# Fitting a nanobody to a Bradyrhizobium mobilization protein

A lone tryptophan marks the binding site on this Bradyrhizobium mobilization protein, a helical surface where hydrophobic side chains mingle with acidic and basic ones. The binder is a 124-residue nanobody.

Target sequence (possibly one domain): MSDISAARSDTDELARRRSLAAARQSRETERGALLQKLIQTENKALELRDWVARQETKEQDGLSPEMRRLIVWAKELLCDMERFLLPAELSELLEARDLFPETDELADPLGDPPPLRPWGR

Starting nanobody: QVQLQESGGGLVQAGGSLRLSCAASGRTISDYAMGWFRQAPGKEREFVAAINRSGGSTYDADSVKGRFAISRDNAKNTVYLQMNSLKPEDTAVYYCAASRYFDYENGELLVAYWGQGTQVTVSS

Here is the predicted structure of the unmutated complex.
Amino acid sequence: MSDISAARSDTDELARRRSLAAARQSRETERGALLQKLIQTENKALELRDWVARQETKEQDGLSPEMRRLIVWAKELLCDMERFLLPAELSELLEARDLFPETDELADPLGDPPPLRPWGR
Amino acid sequence: QVQLQESGGGLVQAGGSLRLSCAASGRTISDYAMGWFRQAPGKEREFVAAINRSGGSTYDADSVKGRFAISRDNAKNTVYLQMNSLKPEDTAVYYCAASRYFDYENGELLVAYWGQGTQVTVSS
Repeated sequence: MSDISAARSDTDELARRRSLAAARQSRETERGALLQKLIQTENKALELRDWVARQETKEQDGLSPEMRRLIVWAKELLCDMERFLLPAELSELLEARDLFPETDELADPLGDPPPLRPWGR
Repeated sequence: QVQLQESGGGLVQAGGSLRLSCAASGRTISDYAMGWFRQAPGKEREFVAAINRSGGSTYDADSVKGRFAISRDNAKNTVYLQMNSLKPEDTAVYYCAASRYFDYENGELLVAYWGQGTQVTVSS
């Protein structure tokens, strides 16, 4: 009885630590994906701002109605990108996703546990 | 902070229609791109539709194009999803979402706020 209970306790602790390690890995993946998206969005916004500025130096009377509608649409998109990139708005996003909490409840002071072997061994 | 509450889900026969509503509080949705996502059992959450801040541009997933229409009423702080010609494959939990930015190139809404979801079940 006690030997079976001790083996179950060790197995339960390993399962708990593996669950924490999986959660840490998922969080790291999400952190990386978010950072990449933020950098991409900032670069796209810079490019779009330059493109819009070049369109605004053109004679407006020579622009087709379709081109004028494109520029209006592009300006709205640029506004959305620039607002998204404001520090206050980024802070709102980071808090909503809980990616950088003050207390890291996923930490394991023993480090990563042994990985689960095929067939549970 | 924005709180989102969906309503209008339920059981409907194939070929039928439903209109989902998403009431927002905390902030006006006029400052947000809004979207709908859905998640069927055993599947990942998928994009359904998005609408820009002004309502002048919409984007629909291919699977719902021509059948679903997203709209917004900023005065009522509400977003809608009109679902027509419903199929059993449309059965899912539908989520309202808010973001400052919709990435049209990748069809991605960088969601800051999610609703709680409303169940839509389409029977044959």

Every structure and outcome described here is computed rather than measured. Residues are numbered sequentially along each chain, not by an antibody scheme. Each variant is built on and compared with the best design so far, called the reference, and all substitutions are in the binder.

## Variant 1: E105D/A112V

If E105D/A112V were made, binding would probably improve. Both positions lie in CDR3. Asp105, though shorter than glutamate, keeps the salt bridge to target Lys44. Ala112 only grazes target Leu93 and Ala96, whereas valine rests against Glu92 and Leu93. That fuller contact plausibly explains the gain, even as binder Tyr104 leaves target Trp73. This variant becomes the reference.

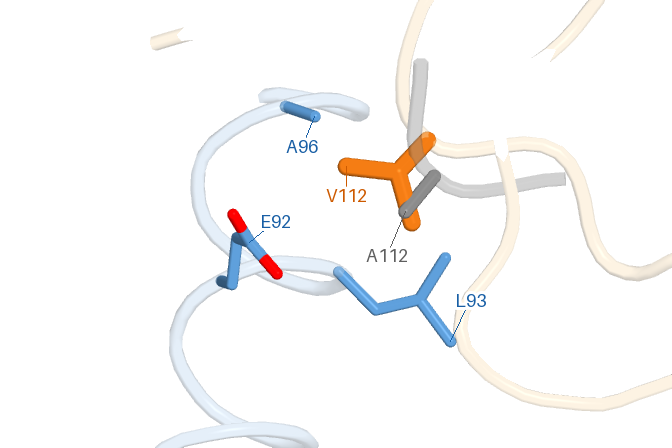
A112V beside target Glu92, Leu93 and Ala96, with the old side chain gray, the new one orange and target residues blue. Dashes in these pictures mark polar contacts in a single prediction; the description keeps to bonds found in a majority of the models.

## Variant 2: Y101F/Y113I

Variant Y101F/Y113I behaves as a weaker binder in the prediction. In CDR3, Phe101 retains tyrosine's contacts with target Thr41, Met81 and Phe84. Ile113, however, cannot supply the hydrogen bond that Tyr113 makes to target Glu92, and scarcely reaches it. The backbone of binder Val111 also loses its hydrogen bond to target Arg97. Position 113 is the likelier cause, and the reference stays.

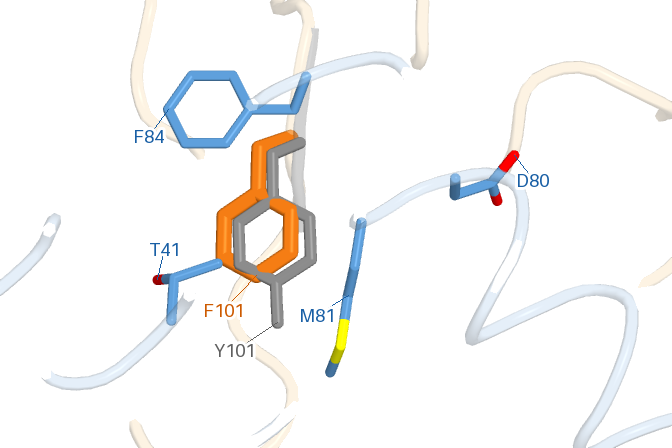
Y101F with target Thr41, Asp80, Met81 and Phe84.

## Variant 3: Y104E/Y113L

Against the reference, Y104E/Y113L is predicted to leave the nanobody a much poorer binder. No reliable complex emerges, so only the old contacts offer clues. Glutamate puts a charge where CDR3's Tyr104 lies against target Leu77, and leucine removes the hydroxyl that bonds to target Glu92. Either could matter.

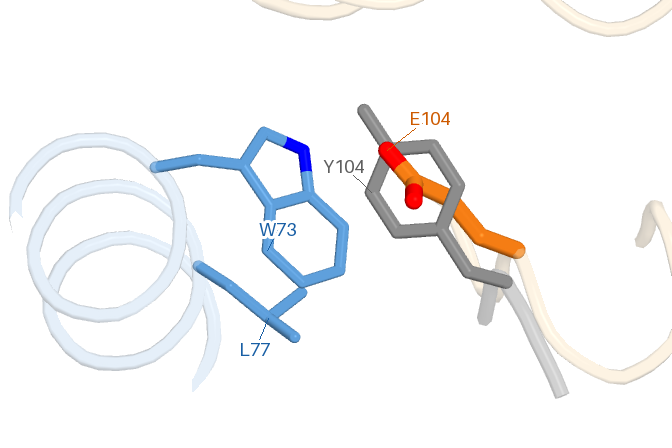
Y104E with target Trp73 and Leu77.

## Variant 4: N52D/Y101D/V112N

With N52D/Y101D/V112N, binding would probably be severely compromised. The model finds no convincing placement. In CDR2, Asn52 hydrogen-bonds to target Glu76, which an aspartate might repel. The other substitutions put polar groups where Tyr101 meets target Met81 and Phe84 and where Val112 meets target Leu93. Burying such groups without partners is generally costly.

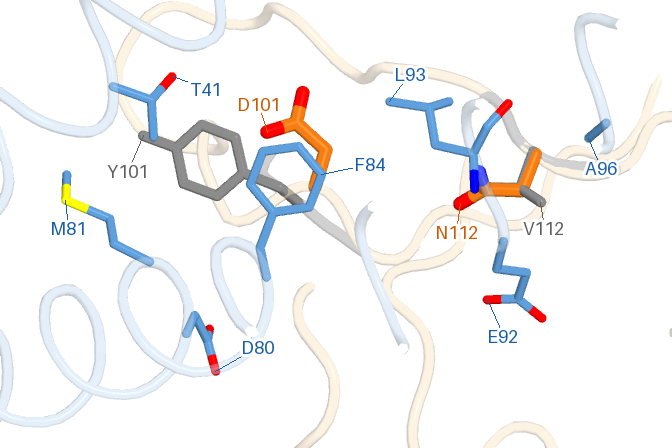
Y101D and V112N, laid onto the earlier design's pose, with target residues including Met81, Phe84 and Leu93.

## Variant 5: D31E/L110I/Y113S

Variant D31E/L110I/Y113S is computed to bind less well. In CDR1, Asp31 pairs with target Arg83, but the longer glutamate finds no lasting partner. In CDR3, Ile110 keeps leucine's contacts with target Lys37 and Phe84 and adds Leu93. Ser113 loses hold of target Glu92, as does binder Tyr32. These losses apparently outweigh the additions, which include a hydrogen bond from the binder's Ser54 backbone to target Glu76.

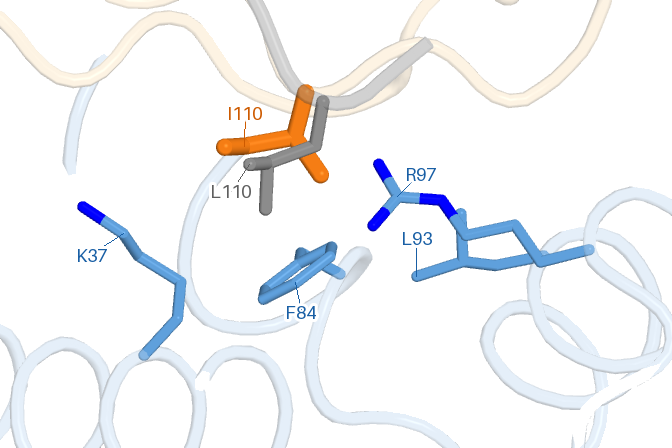
L110I with target Lys37, Phe84, Leu93 and Arg97.

## Variant 6: R53S/R100Y/Y101K

R53S/R100Y/Y101K is predicted to yield a far poorer binder than the reference. Its position on the target is uncertain. The reference uses Arg53 in CDR2 to pair with target Asp80 and Glu89, and Arg100 in CDR3 to pair with target Glu89 and Glu92. The variant gives up these charges and places a lysine at the largely hydrophobic contact of Tyr101.

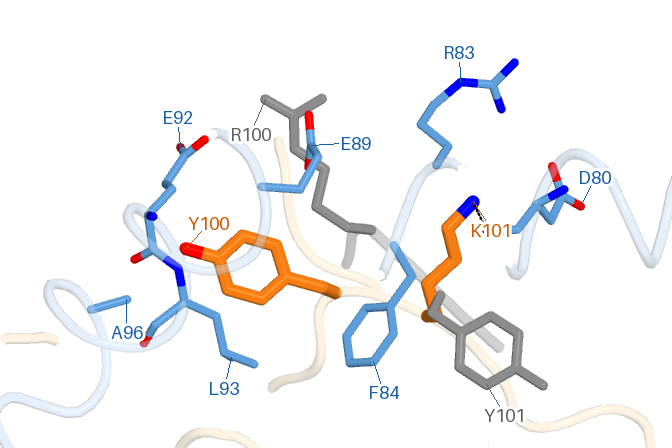
R100Y and Y101K with target residues including Asp80, Phe84, Glu89 and Glu92.

## Variant 7: R53D/R100W/V112F

If R53D/R100W/V112F were introduced, binding would probably fall sharply. Again, no dependable complex is modelled. Asp53 would bring negative charge toward target Asp80 and Glu89, and Trp100 cannot replace arginine's salt bridges. Phe112 might also crowd target Leu93. The arginines look valuable, though this variant cannot separate the effects.

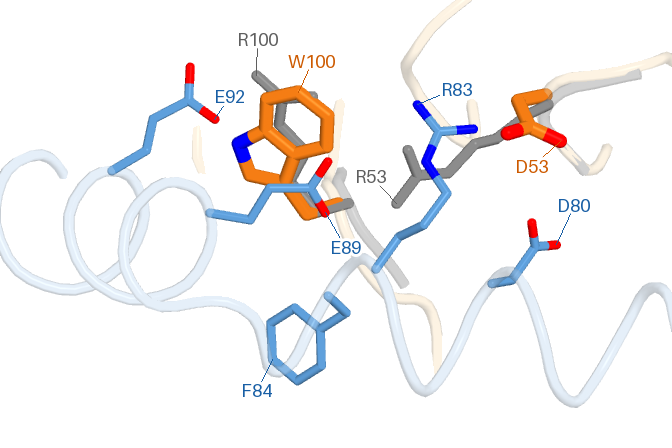
R100W and R53D, laid onto the earlier design's pose, with target Asp80, Arg83, Phe84, Glu89 and Glu92.

## Variant 8: D105W/E108H/V112M

Variant D105W/E108H/V112M behaves as an improved binder in the model. Trp105 trades a salt bridge to target Lys44 for close contact with that lysine and Met81. The long, flexible Met112 keeps target Glu92 and Leu93 and extends to Ala96. Binder Tyr104 regains target Trp73, and binder Tyr113 settles against target Ala96.

Meanwhile, His108 in CDR3 gives up glutamate's salt bridge to target Lys37, and binder Asp103 loses its pairing with target Lys44. Broader nonpolar contact seems to more than repay these losses. All three substitutions pass into the new reference.

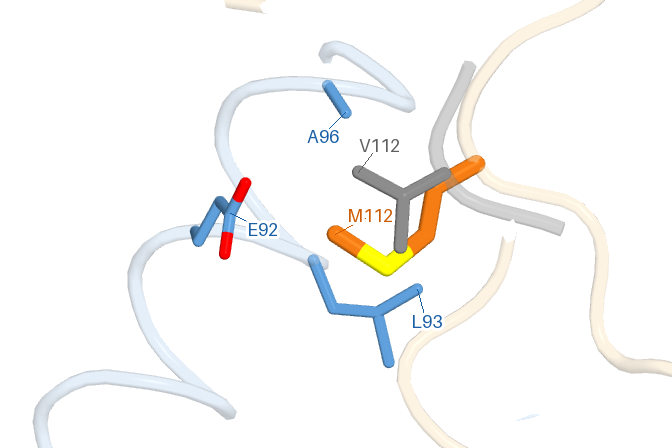
V112M with target Glu92, Leu93 and Ala96.

## Variant 9: Y101F/N106D/M112A

Against the new reference, Y101F/N106D/M112A is predicted to weaken binding. Phe101 preserves the ring's contacts. In CDR3, Asn106 merely brushes target Lys37, while aspartate pairs with Lys37 and Lys44, and binder Asp103 recovers Lys44 too. Ala112, however, is too short to cover target Leu93 and Ala96. Binder Tyr32 also releases target Glu92, and binder Arg53 no longer leans on target Arg83. The added salt bridges appear insufficient compensation.

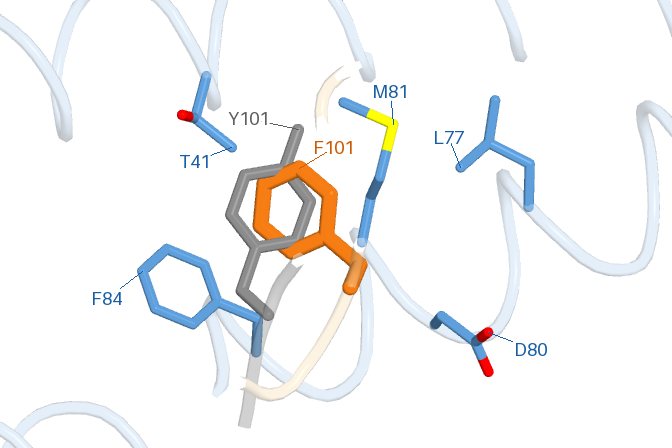
Y101F with target Thr41, Leu77, Asp80, Met81 and Phe84.

## Variant 10: Y101F/N106D

If only Y101F/N106D were made, binding would probably be about the same. Phe101 still meets target Thr41, Met81 and Phe84, and Asp106 pairs with target Lys37. This variant differs from the previous one only in keeping Met112, which assigns that earlier decline to M112A. With no clear gain, the reference stands.

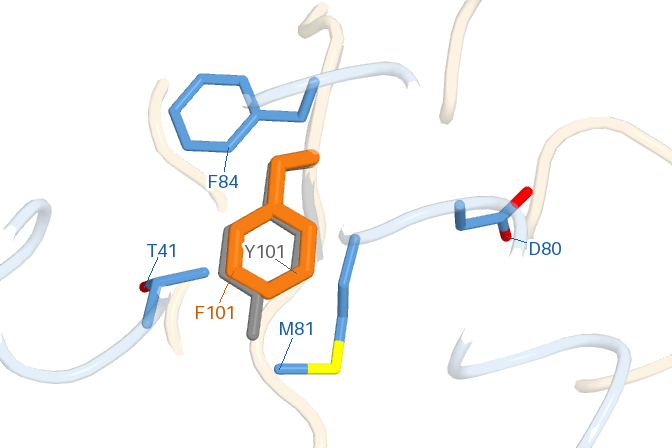
Y101F among target Thr41, Asp80, Met81 and Phe84.

## Variant 11: Y101F/M112A

Variant Y101F/M112A is modelled as a greatly compromised binder. Phe101 holds its contacts, but Ala112 again falls short of target Leu93 and Ala96, and binder Tyr32 and Arg53 suffer the same losses as in variant 9. The steeper decline suggests that Asp106 cushions the loss of methionine there, perhaps through its salt bridges.

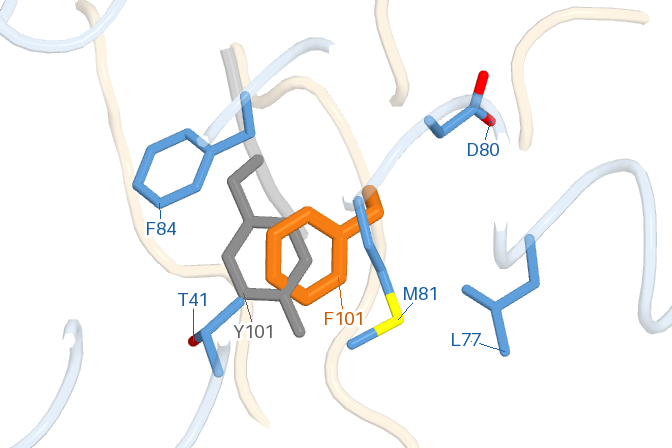
Y101F beside target Thr41, Leu77, Asp80, Met81 and Phe84.

## Variant 12: N52Y/H108E

Against the reference, N52Y/H108E is predicted to make the nanobody a better binder. Asn52 by now only skims target Glu76 and Asp80, whereas tyrosine lays its ring against Leu77. Glu108 restores the salt bridge to target Lys37. Binder Ser54 gains hydrogen bonds to target Asp80, while binder Ser57 loses its bond to target Trp73. Either substitution could account for the gain, and both are carried forward.

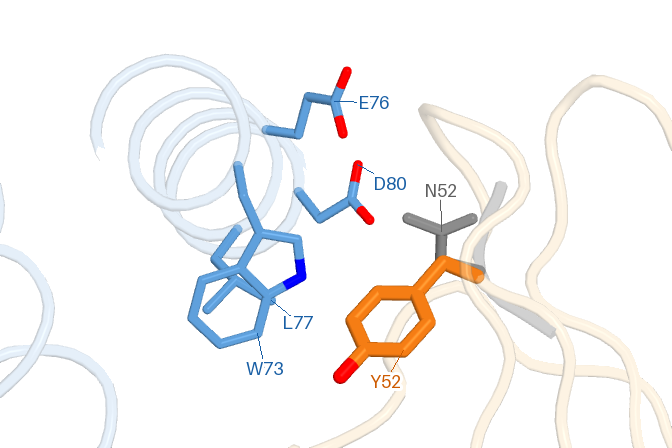
N52Y with target Trp73, Glu76, Leu77 and Asp80.

## Variant 13: R53S/M112A

With R53S/M112A, binding would probably be much weaker. Arg53 lies along target Asp80 and Arg83 and pairs with Glu89, despite the like charge of Arg83. Serine keeps none of this, and the binder's Ser54 backbone loses its bond to target Asp80. Ala112 once more leaves target Leu93 and Ala96 largely uncovered, so the decline cannot be assigned to R53S alone.

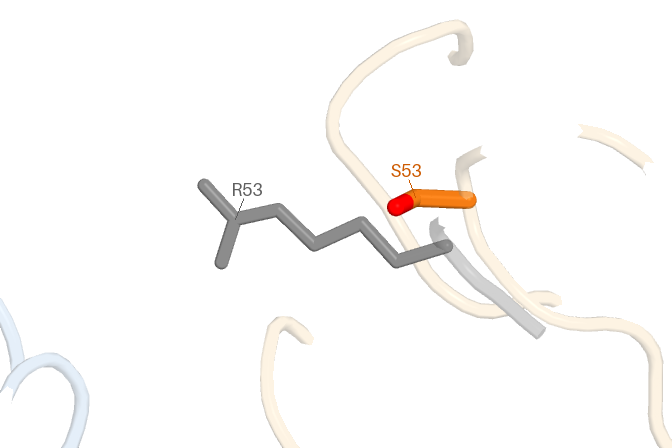
R53S, with the old binder laid onto the new pose and no target residue near enough to draw.

## Variant 14: Y101D/W105D

Variant Y101D/W105D behaves as a far weaker binder in the prediction. Asp101 pairs with target Lys37 and still meets Phe84, but abandons Thr41 and Met81. Trp105 spans target Lys44, Leu77 and Met81, while Asp105, which pairs with Lys44 in variant 1, here makes no stable contact. In CDR2, Tyr52 loses target Leu77, and Arg53 and Ser54 loosen from target Asp80. A salt bridge seems a poor exchange for the aromatic rings.

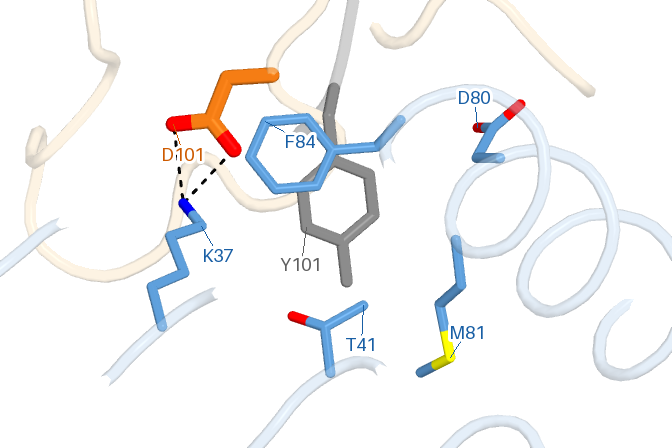
Y101D with target Lys37, Thr41, Asp80, Met81 and Phe84.

## Variant 15: S57G/L110G

Against the reference, S57G/L110G is predicted to leave a much poorer binder. No trustworthy arrangement is found. Ser57 in CDR2 has only slight contact with target Trp73 and Glu76, but Leu110 sits against target Lys37 and Phe84. Losing leucine is the more obvious liability, although glycine could also loosen either loop.

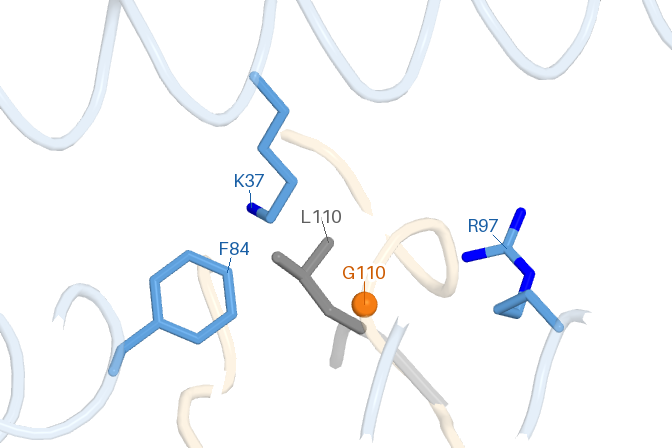
L110G with target Lys37, Phe84 and Arg97.

## What the target asks of a binder

The best design is variant 12, which carries N52Y, E105W and A112M relative to the start. It is predicted to bind far better than the starting nanobody, with a confidently modelled interface.

Final sequence: QVQLQESGGGLVQAGGSLRLSCAASGRTISDYAMGWFRQAPGKEREFVAAIYRSGGSTYDADSVKGRFAISRDNAKNTVYLQMNSLKPEDTAVYYCAASRYFDYWNGELLVMYWGQGTQVTVSS

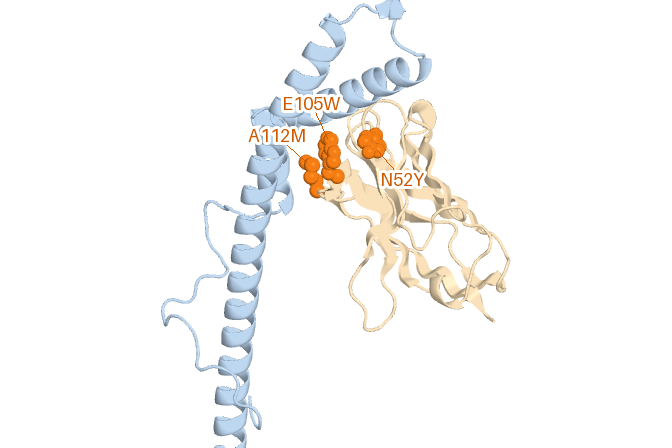
The final complex, with the target pale blue, the binder pale orange and side chains that differ from the start as orange spheres.

The predictions favor broad coverage of the target's nonpolar surface. Binder position 112 has the most direct support: methionine reaches target Leu93 and Ala96 and does better than alanine. Position 101 suits an aromatic ring against target Met81 and Phe84, with a hydroxyl that appears dispensable. Trp105, Tyr52 and Tyr104 extend the binder's cover across target Met81, Leu77 and Trp73, while Leu110 adjoins target Phe84.

Around this patch, the models favor complementary polar groups. Binder Arg27, Arg53 and Arg100 pair with the acidic region of target Glu89 and Glu92, and binder Tyr32 and Tyr113 hydrogen-bond to Glu92. Binder Asp103 and Glu108 pair with target Lys37.

The predictions argue against alanine at 112, a charge at 101, removal of Arg53, Arg100 or Tyr113, and glycine at 110. Most of these are tested only in combination, so their individual costs remain inferences. Extra salt bridges do not appear to make up for lost hydrophobic contact.